A binder for this site on TonB, an energy transducer from Leeuwenhoekiella, must deal with mixed chemistry. A target helix sets positively charged lysines beside greasy valines, while neighboring strands and loops offer aromatic rings and backbone groups able to form hydrogen bonds. The problem is to cover the nonpolar surface without stranding the polar groups.

Target sequence: MKKLFVIALLIFFGNTYAQEGITVSGNALSIREIPPVWPGCSGSEAEKKACFKKQLVNHVVTNFRFPEGYKKGTVKEPVIVDFVINEEGKPQILGVKGGTKPLQEEAKRNIMAIPQMTPGQAGGKPRAIKYSMPFTF

Starting nanobody (VHH): QVQLVESGGGLVQAGGSLRLSCAASGSLIGFLSMGWYRQAPGKQRELVAAIDFGGEIQYADSVKGRFTLSRDNAKNTVYLQMNSLKPEDTAVYYCNVDLVDNYWGQGTQVTVSS

The predicted pose of the binder on its target:
């Protein structure tokens, strides 16, 4: 009875699934990501990127609602929301951590209220682009 | 309203060190950047160092390698560690929070004697 265990090389290099943003130096081909465009942002790629950051912060600040019963200064840990702007230009939550559950739920609601925008691209195709947004209290 | 309280300035000999701190009072839900600017007599206010909400830090070329910016999110506080100080670093240092509007501290004097 010889059970040759070839399975020992089942290398879970799941890292092979993340090709976006891989850049090979020199004259090699690179995959370039074009970030999403927030409604009303224009100009060069650099200007649109700066505008996106400004609009995201403005959205977060102006649309945040403190949960009922929240008391200032009682939550020191920030809430971190990981999300994408998907291939349709819409927000989707990947995960949330930190703070309290009520603050996490509000932070997620705030991010989900982000307006639809021009989706990001890679290789000329729409591509989900990941972001991380801290909420501090 | 966000109020910014700076501390840590003063008089120091060239080659010395100072640590500035800036505490933001109030709830700071989000911000584009927090950091420090400085203004020497007869000059325009210039960026020294700033950290964005993602943790990326920019330094003026003149302070790279000598100054270190850090942030304590739990206290809504940024720190500027200033090492190897030069007379050219003499200025009023202003804390800044860039949000929808810019918020500025009152400024703290740093004087570096030769």
């Amino acid at each position: 009875m010889k059970k040759l265990f070839v399975i020992a090389l089942l290398i879970f290099f799941g890292n092979t699934y993340a090709q976006e943003g891989i850049t090979v130096s020199g004259n090699a081909l690179s995959i370039r990501e074009i970030p999403p465009v927030w409604p009303g942002c224009s100009g060069s790629e650099a200007e649109k990127k700066a505008c996106f950051k400004k609009q995201l912060v403005n959205h977060v600040v102006t649309n945040f609602r403190f949960p009922e019963g929240y008391k200032k200064g009682t939550v020191k840990e920030p809430v971190i929301v990981d999300f994408v702007i998907n291939e349709e230009g819409k927000p989707q939550i990947l995960g949330v951590k930190g703070g309290t559950k009520p603050l996490q739920e509000e932070a997620k609601r705030n991010i989900m209220a982000i307006p639809q925008m021009t989706p990001g691209q890679a290789g000329g195709k729409p591509r989900a682009i990941k972001y991380s947004m801290p909420f501090t209290f | 309203q966000v109020q910014l309280v700076e501390s840590g300035g003063g008089l120091v000999q060239a080659g010395g060190s100072l640590r500035l701190s800036c505490a933001a009072s109030g709830s700071l839900i989000g911000f584009l950047s927090m950091g420090w600017y400085r203004q020497a007599p007869g000059k325009q206010r210039e960026l020294v160092a700033a950290i964005d909400f993602g943790g990326e830090i920019q330094y003026a070329d003149s302070v790279k390698g000598r100054f270190t910016l850090s942030r304590d999110n739990a206290k809504n506080t940024v720190y500027l560690q200033m090492n190897s100080l030069k007379p050219e670093d003499t200025a009023v240092y202003y804390c800044n929070v860039d949000l929808v509007d810019n918020y500025w501290g009152q400024g703290t004097q740093v004087t570096v004697s030769s």

Residues are numbered sequentially along each chain, not by an antibody scheme. All structures and binding effects described here are computed, and none is measured. Each mutant is compared with the parent, the best design up to that point.

## Mutant 1: positions 28 and 29

Q: What does Leu28Phe+Ile29Gly do in the binder's CDR1?

A: Predicted binding is weaker. In the parent, both residues hydrogen-bond through their backbones to target Thr136, and Ile29 nestles among target Phe64, Phe66, Phe135 and Phe137. The mutant cannot be placed reliably, so its contacts are unknown. Glycine has no side chain to offer those rings, a plausible cost, though neither mutation is tested alone.

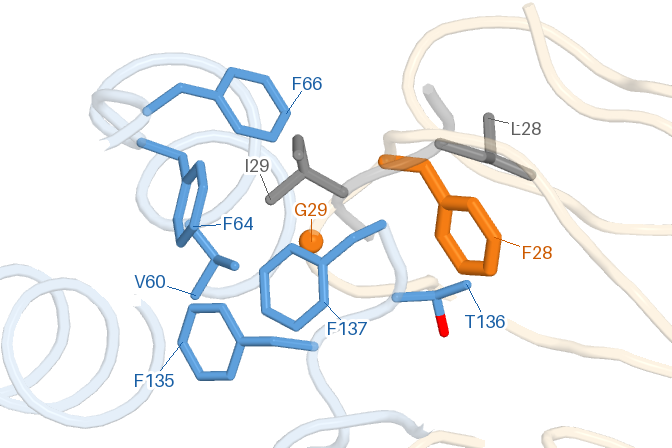
Leu28Phe+Ile29Gly near target Phe64, Phe66, Phe135 and Thr136, with old side chains gray, new ones orange and target residues blue. Dashes in these pictures mark polar contacts in a single prediction; the description keeps to bonds found in a majority of the models.

## Mutant 2: positions 29 and 59

Q: How does Ile29Gly+Tyr59Val compare?

A: It is inferior by the score, with no dependable bound structure. Binder Tyr59, in CDR2, has no lasting contact with the target to lose. Suspicion therefore falls on the mutation shared with mutant 1, which takes Ile29's hydrocarbon away from the target's phenylalanines.

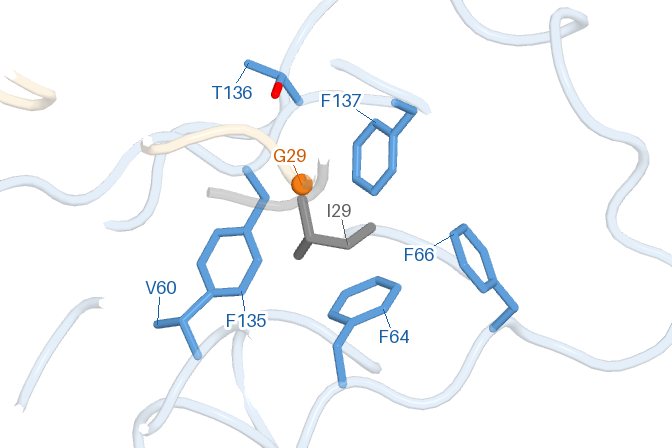
Ile29Gly, overlaid on the parent's pose, near target Phe64, Phe66, Phe135 and Phe137.

## Mutant 3: positions 26, 52 and 99

Q: What follows from Gly26Asp+Asp52Ser+Leu99Pro, one mutation in each CDR?

A: The predicted effect is negative. In the parent, Gly26 grazes target Lys72, Asp52 forms a salt bridge with target Lys53, and Leu99 rests against target Val61. Serine lacks the charge for that bridge, and proline constrains the backbone. Either could matter, but the mutant's placement is too uncertain to tell.

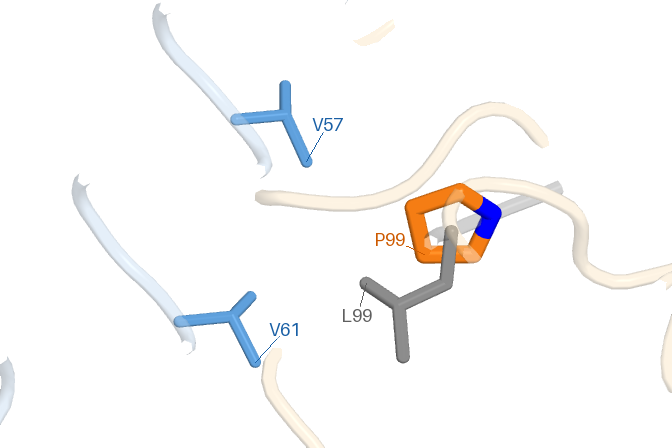
Leu99Pro, superimposed on the parent's pose, beside target Val57 and Val61.

## Mutant 4: positions 32 and 53

Q: How does the binder fare with Leu32Ile+Phe53Leu?

A: It is expected to be a weaker binder. The parent's Leu32 lies along target Lys53, Lys54 and Val57, and its Phe53 meets target Lys53, Val57 and Met133. Both replacements are nonpolar, yet no convincing complex emerges. Shape may be the issue, since isoleucine branches closer to the backbone and leucine lacks a flat ring.

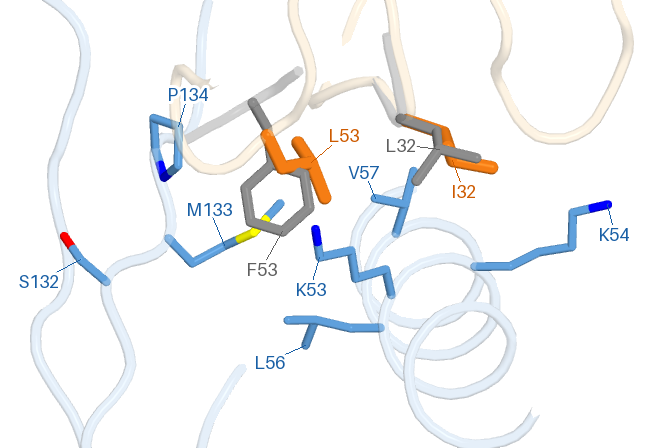
Leu32Ile+Phe53Leu, laid onto the parent's pose, near target Lys53, Lys54, Val57 and Met133.

## Mutant 5: positions 29, 32 and 52

Q: What is the effect of Ile29Leu+Leu32Phe+Asp52Glu?

A: The combination is predicted to weaken binding, and the mutant's orientation is unresolved. Each mutation keeps its chemical class but alters geometry: different branching at the target's phenylalanines, more bulk against its helix, and a longer acid at its Lys53. Preserving hydrophobicity and charge appears insufficient.

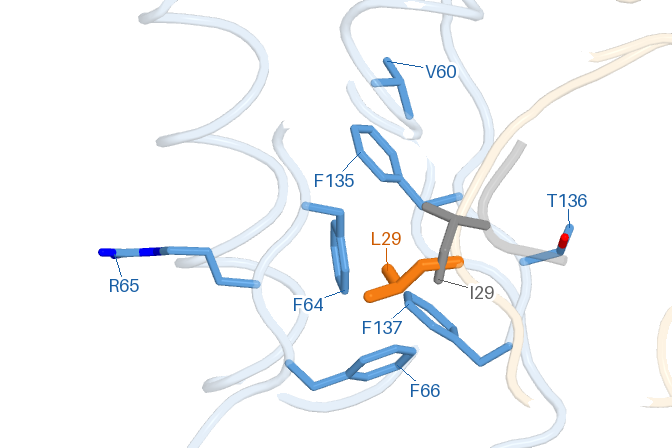
Ile29Leu, overlaid on the parent's pose, near target Phe64, Phe66, Phe135 and Phe137.

## Mutant 6: positions 28, 29 and 100

Q: What comes of Leu28Phe+Ile29Phe+Val100Leu?

A: Predicted binding is much stronger, and this mutant becomes the parent. The binder shifts on the target. Its Phe29 meets the same four phenylalanines as Ile29 did, now ring against ring, though that position's backbone hydrogen bond to target Thr136 is gone. Binder Phe28 both leans on Thr136 and bonds to it backbone to backbone. In CDR3, Leu100 reaches target Val57 as well as Asn58, which Val100 already touched.

Unchanged binder residues gain contacts too. Ser27 hydrogen-bonds to the backbone of target Thr136 and touches Phe137, while Gly30 forms a backbone hydrogen bond with target Pro134. Larger nonpolar side chains may seat CDR1 better along this edge, but the credit belongs to the set. Leu28Phe also appeared in mutant 1, so it does not guarantee a gain.

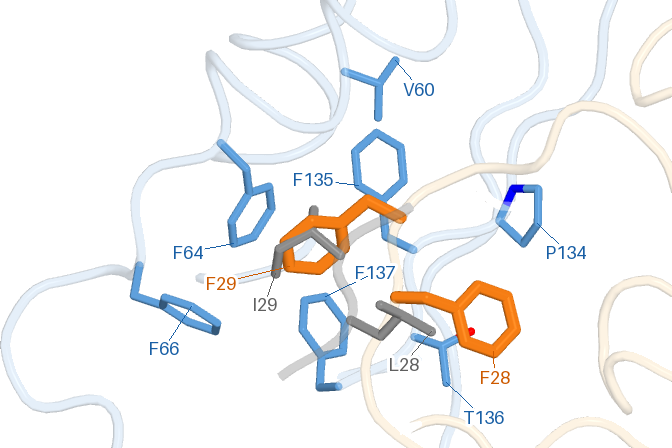
Leu28Phe+Ile29Phe beside target Phe64, Phe66, Phe135, Thr136 and Phe137.

## Mutant 7: positions 27 and 28

Q: What happens with Ser27Val+Phe28Leu?

A: The predicted effect is strongly negative, with no trustworthy placement. Both parent residues hydrogen-bond to target Thr136. Valine removes the binder's Ser27 hydroxyl, a likely partner in that bonding, while leucine restores the starting residue in place of Phe28's ring. Together they may loosen this stretch of CDR1.

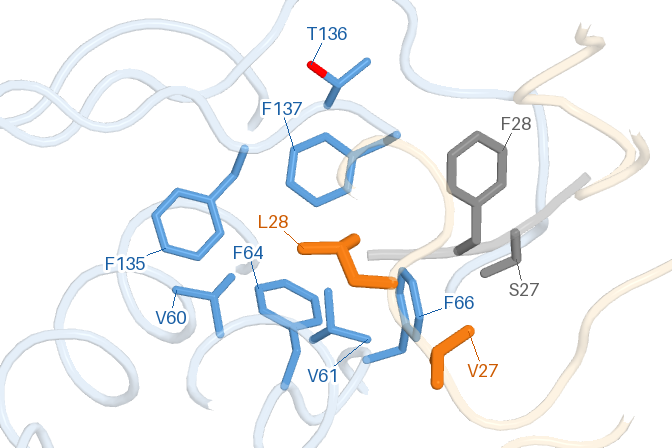
Ser27Val+Phe28Leu near target Phe135, Thr136 and Phe137.

## Mutant 8: positions 28, 29 and 53

Q: Where does Phe28Trp+Phe29Leu+Phe53Tyr leave the binder?

A: It is far inferior by the score, and its binding mode is unclear. Tryptophan enlarges the ring beside target Thr136, and leucine removes the ring facing the target's phenylalanines. Tyrosine adds a hydroxyl where the parent's Phe53 contacts target Lys53, Leu56, Val57, Tyr131 and Met133, a largely nonpolar surface that may accommodate it poorly.

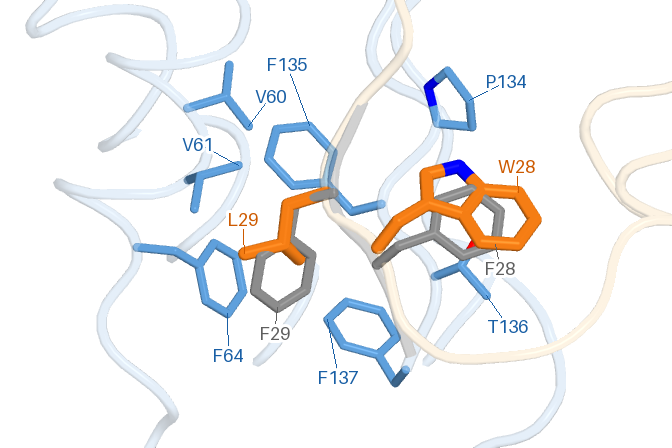
Phe28Trp+Phe29Leu near target Phe64, Phe135, Thr136 and Phe137.

## Mutant 9: positions 31 and 56

Q: How does Phe31Tyr+Glu56Lys affect the design?

A: This is expected to be a much weaker binder. In the parent, Phe31 rests on target Pro134, and Glu56 forms a salt bridge with target Lys49. Reversing that charge would turn attraction into repulsion. This is the readiest explanation, but with no reliable complex, the added tyrosine hydroxyl cannot be cleared.

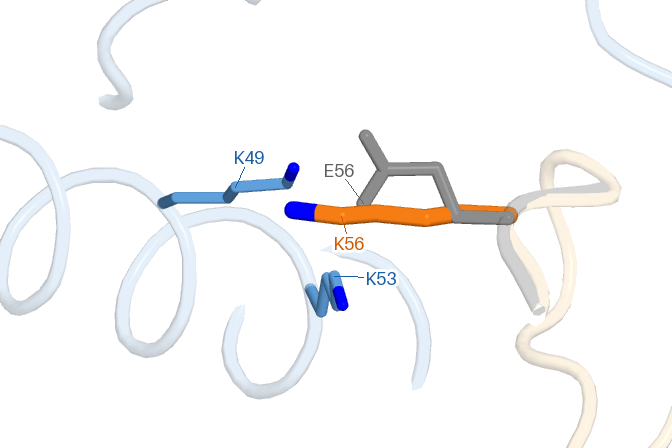
Glu56Lys, superimposed on the parent's pose, near target Lys49 and Lys53.

## Mutant 10: positions 54 and 59

Q: What does Gly54Thr+Tyr59Val do in CDR2?

A: The pair is predicted to strengthen binding, and both mutations carry forward into the new parent. Binder Gly54 only brushed target Tyr131, whereas Thr54 sits against both Tyr131 and Lys53. Its small side chain probably fills spare room between the ring and the lysine's hydrocarbon stem. Binder position 59 makes no consistent target contact before or after, so threonine is the likelier contributor, though an indirect effect of valine remains possible.

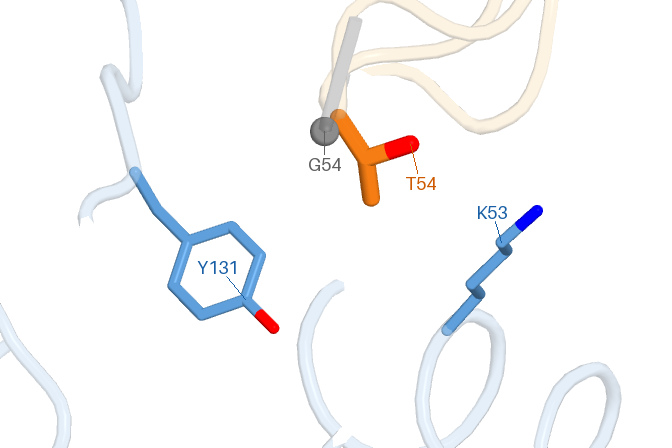
Gly54Thr beside target Lys53 and Tyr131.

## Mutant 11: positions 26 and 28

Q: How does Gly26Tyr+Phe28Gln turn out?

A: Predicted binding is far weaker, and the binder finds no well-defined seat. The parent's Gly26 skims target Thr136 and Phe137, perhaps with little room for tyrosine. Glutamine could in principle keep position 28's backbone hydrogen bond, but it replaces the ring lying on Thr136 with a flexible polar group.

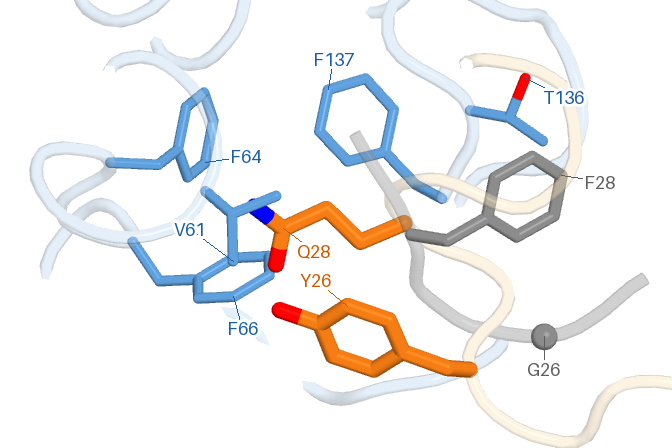
Gly26Tyr+Phe28Gln near target Thr136 and Phe137.

## Mutant 12: positions 28 and 52

Q: What results from Phe28Ile+Asp52Ala?

A: The mutations are predicted to weaken binding sharply. The parent's Asp52 both lies against target Lys53 and pairs with its charge, a pairing alanine cannot make. Isoleucine stays nonpolar beside target Thr136 but lacks the broad face of binder Phe28. The modelled complex is too doubtful to separate these costs.

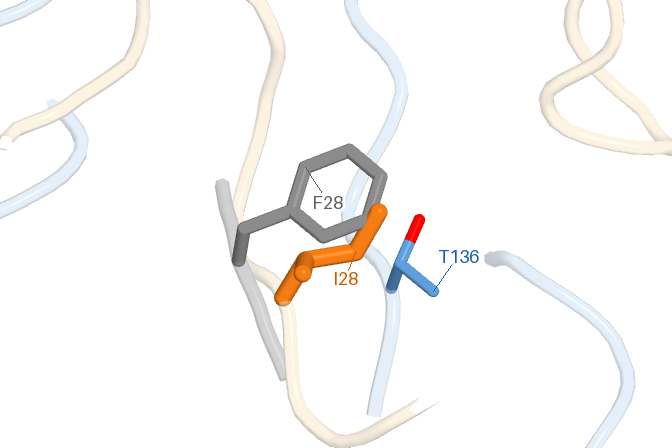
Phe28Ile, laid onto the parent's pose, beside target Thr136.

## Mutant 13: positions 31, 52 and 54

Q: How does Phe31Val+Asp52Glu+Thr54Ser measure up?

A: By the score it is greatly inferior, and no credible arrangement is found. Valine offers less surface to target Pro134, and serine drops the methyl of binder Thr54, which adjoins target Lys53 and Tyr131. Glutamate keeps the charge but, as in mutant 5, may be too long for the existing bridge to Lys53.

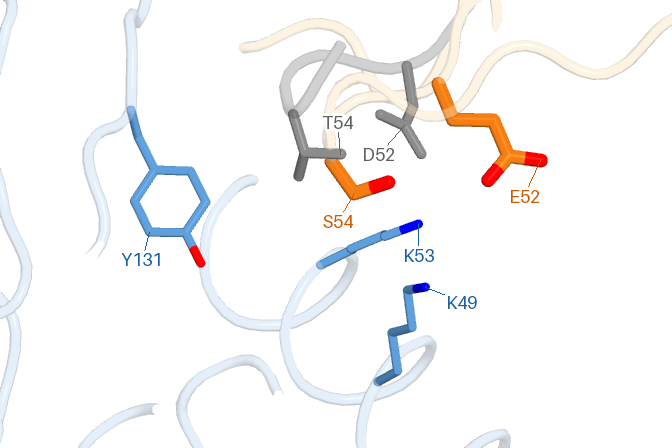
Asp52Glu+Thr54Ser, overlaid on the parent's pose, near target Lys49, Lys53 and Tyr131.

## Mutant 14: positions 32, 53 and 54

Q: What changes with Leu32Thr+Phe53Ile+Thr54Asn?

A: A much weaker binder is expected, with its position on the target uncertain. All three parent residues touch target Lys53, and binder Leu32 and Phe53 also cover target Val57. The replacements are smaller or more polar, so they probably shield this hydrocarbon surface less well.

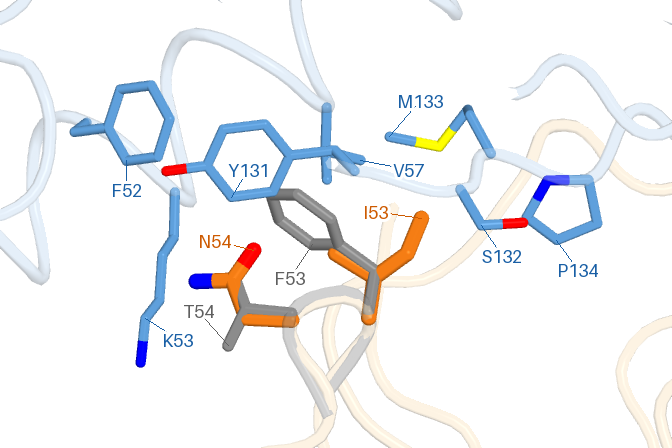
Phe53Ile+Thr54Asn, superimposed on the parent's pose, near target Lys53, Val57, Tyr131 and Met133.

## Mutant 15: positions 26, 29 and 30

Q: What does Gly26Ala+Phe29Trp+Gly30Leu bring to CDR1?

A: The predicted effect is large and negative, and the mutant has no secure placement. The parent's Phe29 already contacts target Val61 and four phenylalanines, so tryptophan may overfill the space. Leucine could crowd binder Gly30's backbone bond to target Pro134, while alanine adds a methyl near target Thr136 and Phe137. Any of these could be responsible.

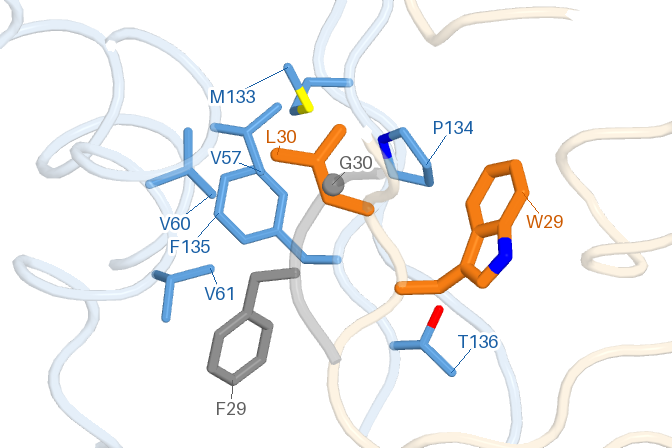
Phe29Trp+Gly30Leu, laid onto the parent's pose, near target Val61, Pro134 and Phe135.

## The resulting design

Mutant 10 is the best overall, carrying Leu28Phe+Ile29Phe+Gly54Thr+Tyr59Val+Val100Leu. Its predicted binding is much stronger than the starting nanobody's, and its interface is modelled with confidence.

Final sequence: QVQLVESGGGLVQAGGSLRLSCAASGSFFGFLSMGWYRQAPGKQRELVAAIDFTGEIQVADSVKGRFTLSRDNAKNTVYLQMNSLKPEDTAVYYCNVDLLDNYWGQGTQVTVSS

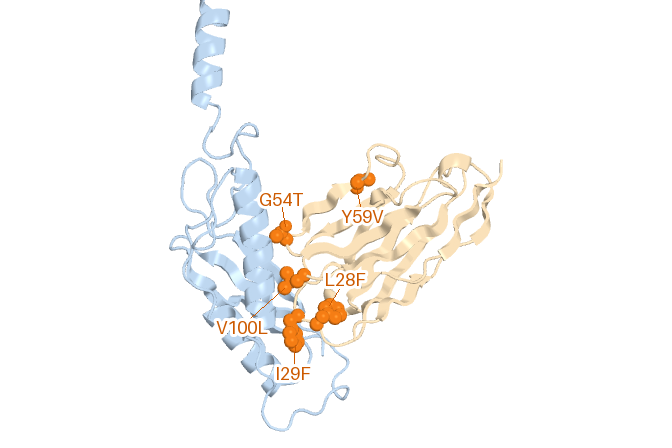
The final complex, with the target pale blue, the binder pale orange and side chains that differ from the start as orange spheres.

## What this target wants

In CDR1, the predictions favor phenylalanine at binder position 29, facing target Val61, Phe64, Phe66, Phe135 and Phe137. Around it, binder Phe28 and Gly30 make backbone hydrogen bonds to target Thr136 and Pro134, and binder Phe28 and Phe31 cover those same residues. Binder Ser27 touches target Phe137, and framework Asn76 adds a hydrogen bond to target Thr136.

Along the target helix, they favor nonpolar cover bordered by acids. Binder Leu32, Phe53 and Leu100 converge on target Val57, and a compact Thr54 meets target Lys53 and Tyr131. Binder Asp52 pairs with target Lys53, and Glu56 with both Lys49 and Lys53.

The predictions discourage shrinking or enlarging the binder's interface rings, adding polarity to its nonpolar contacts, replacing its Gly26 or Gly30, and removing, lengthening or reversing its acids. Because every mutant combines mutations, these preferences are firmer as a pattern than at any single position.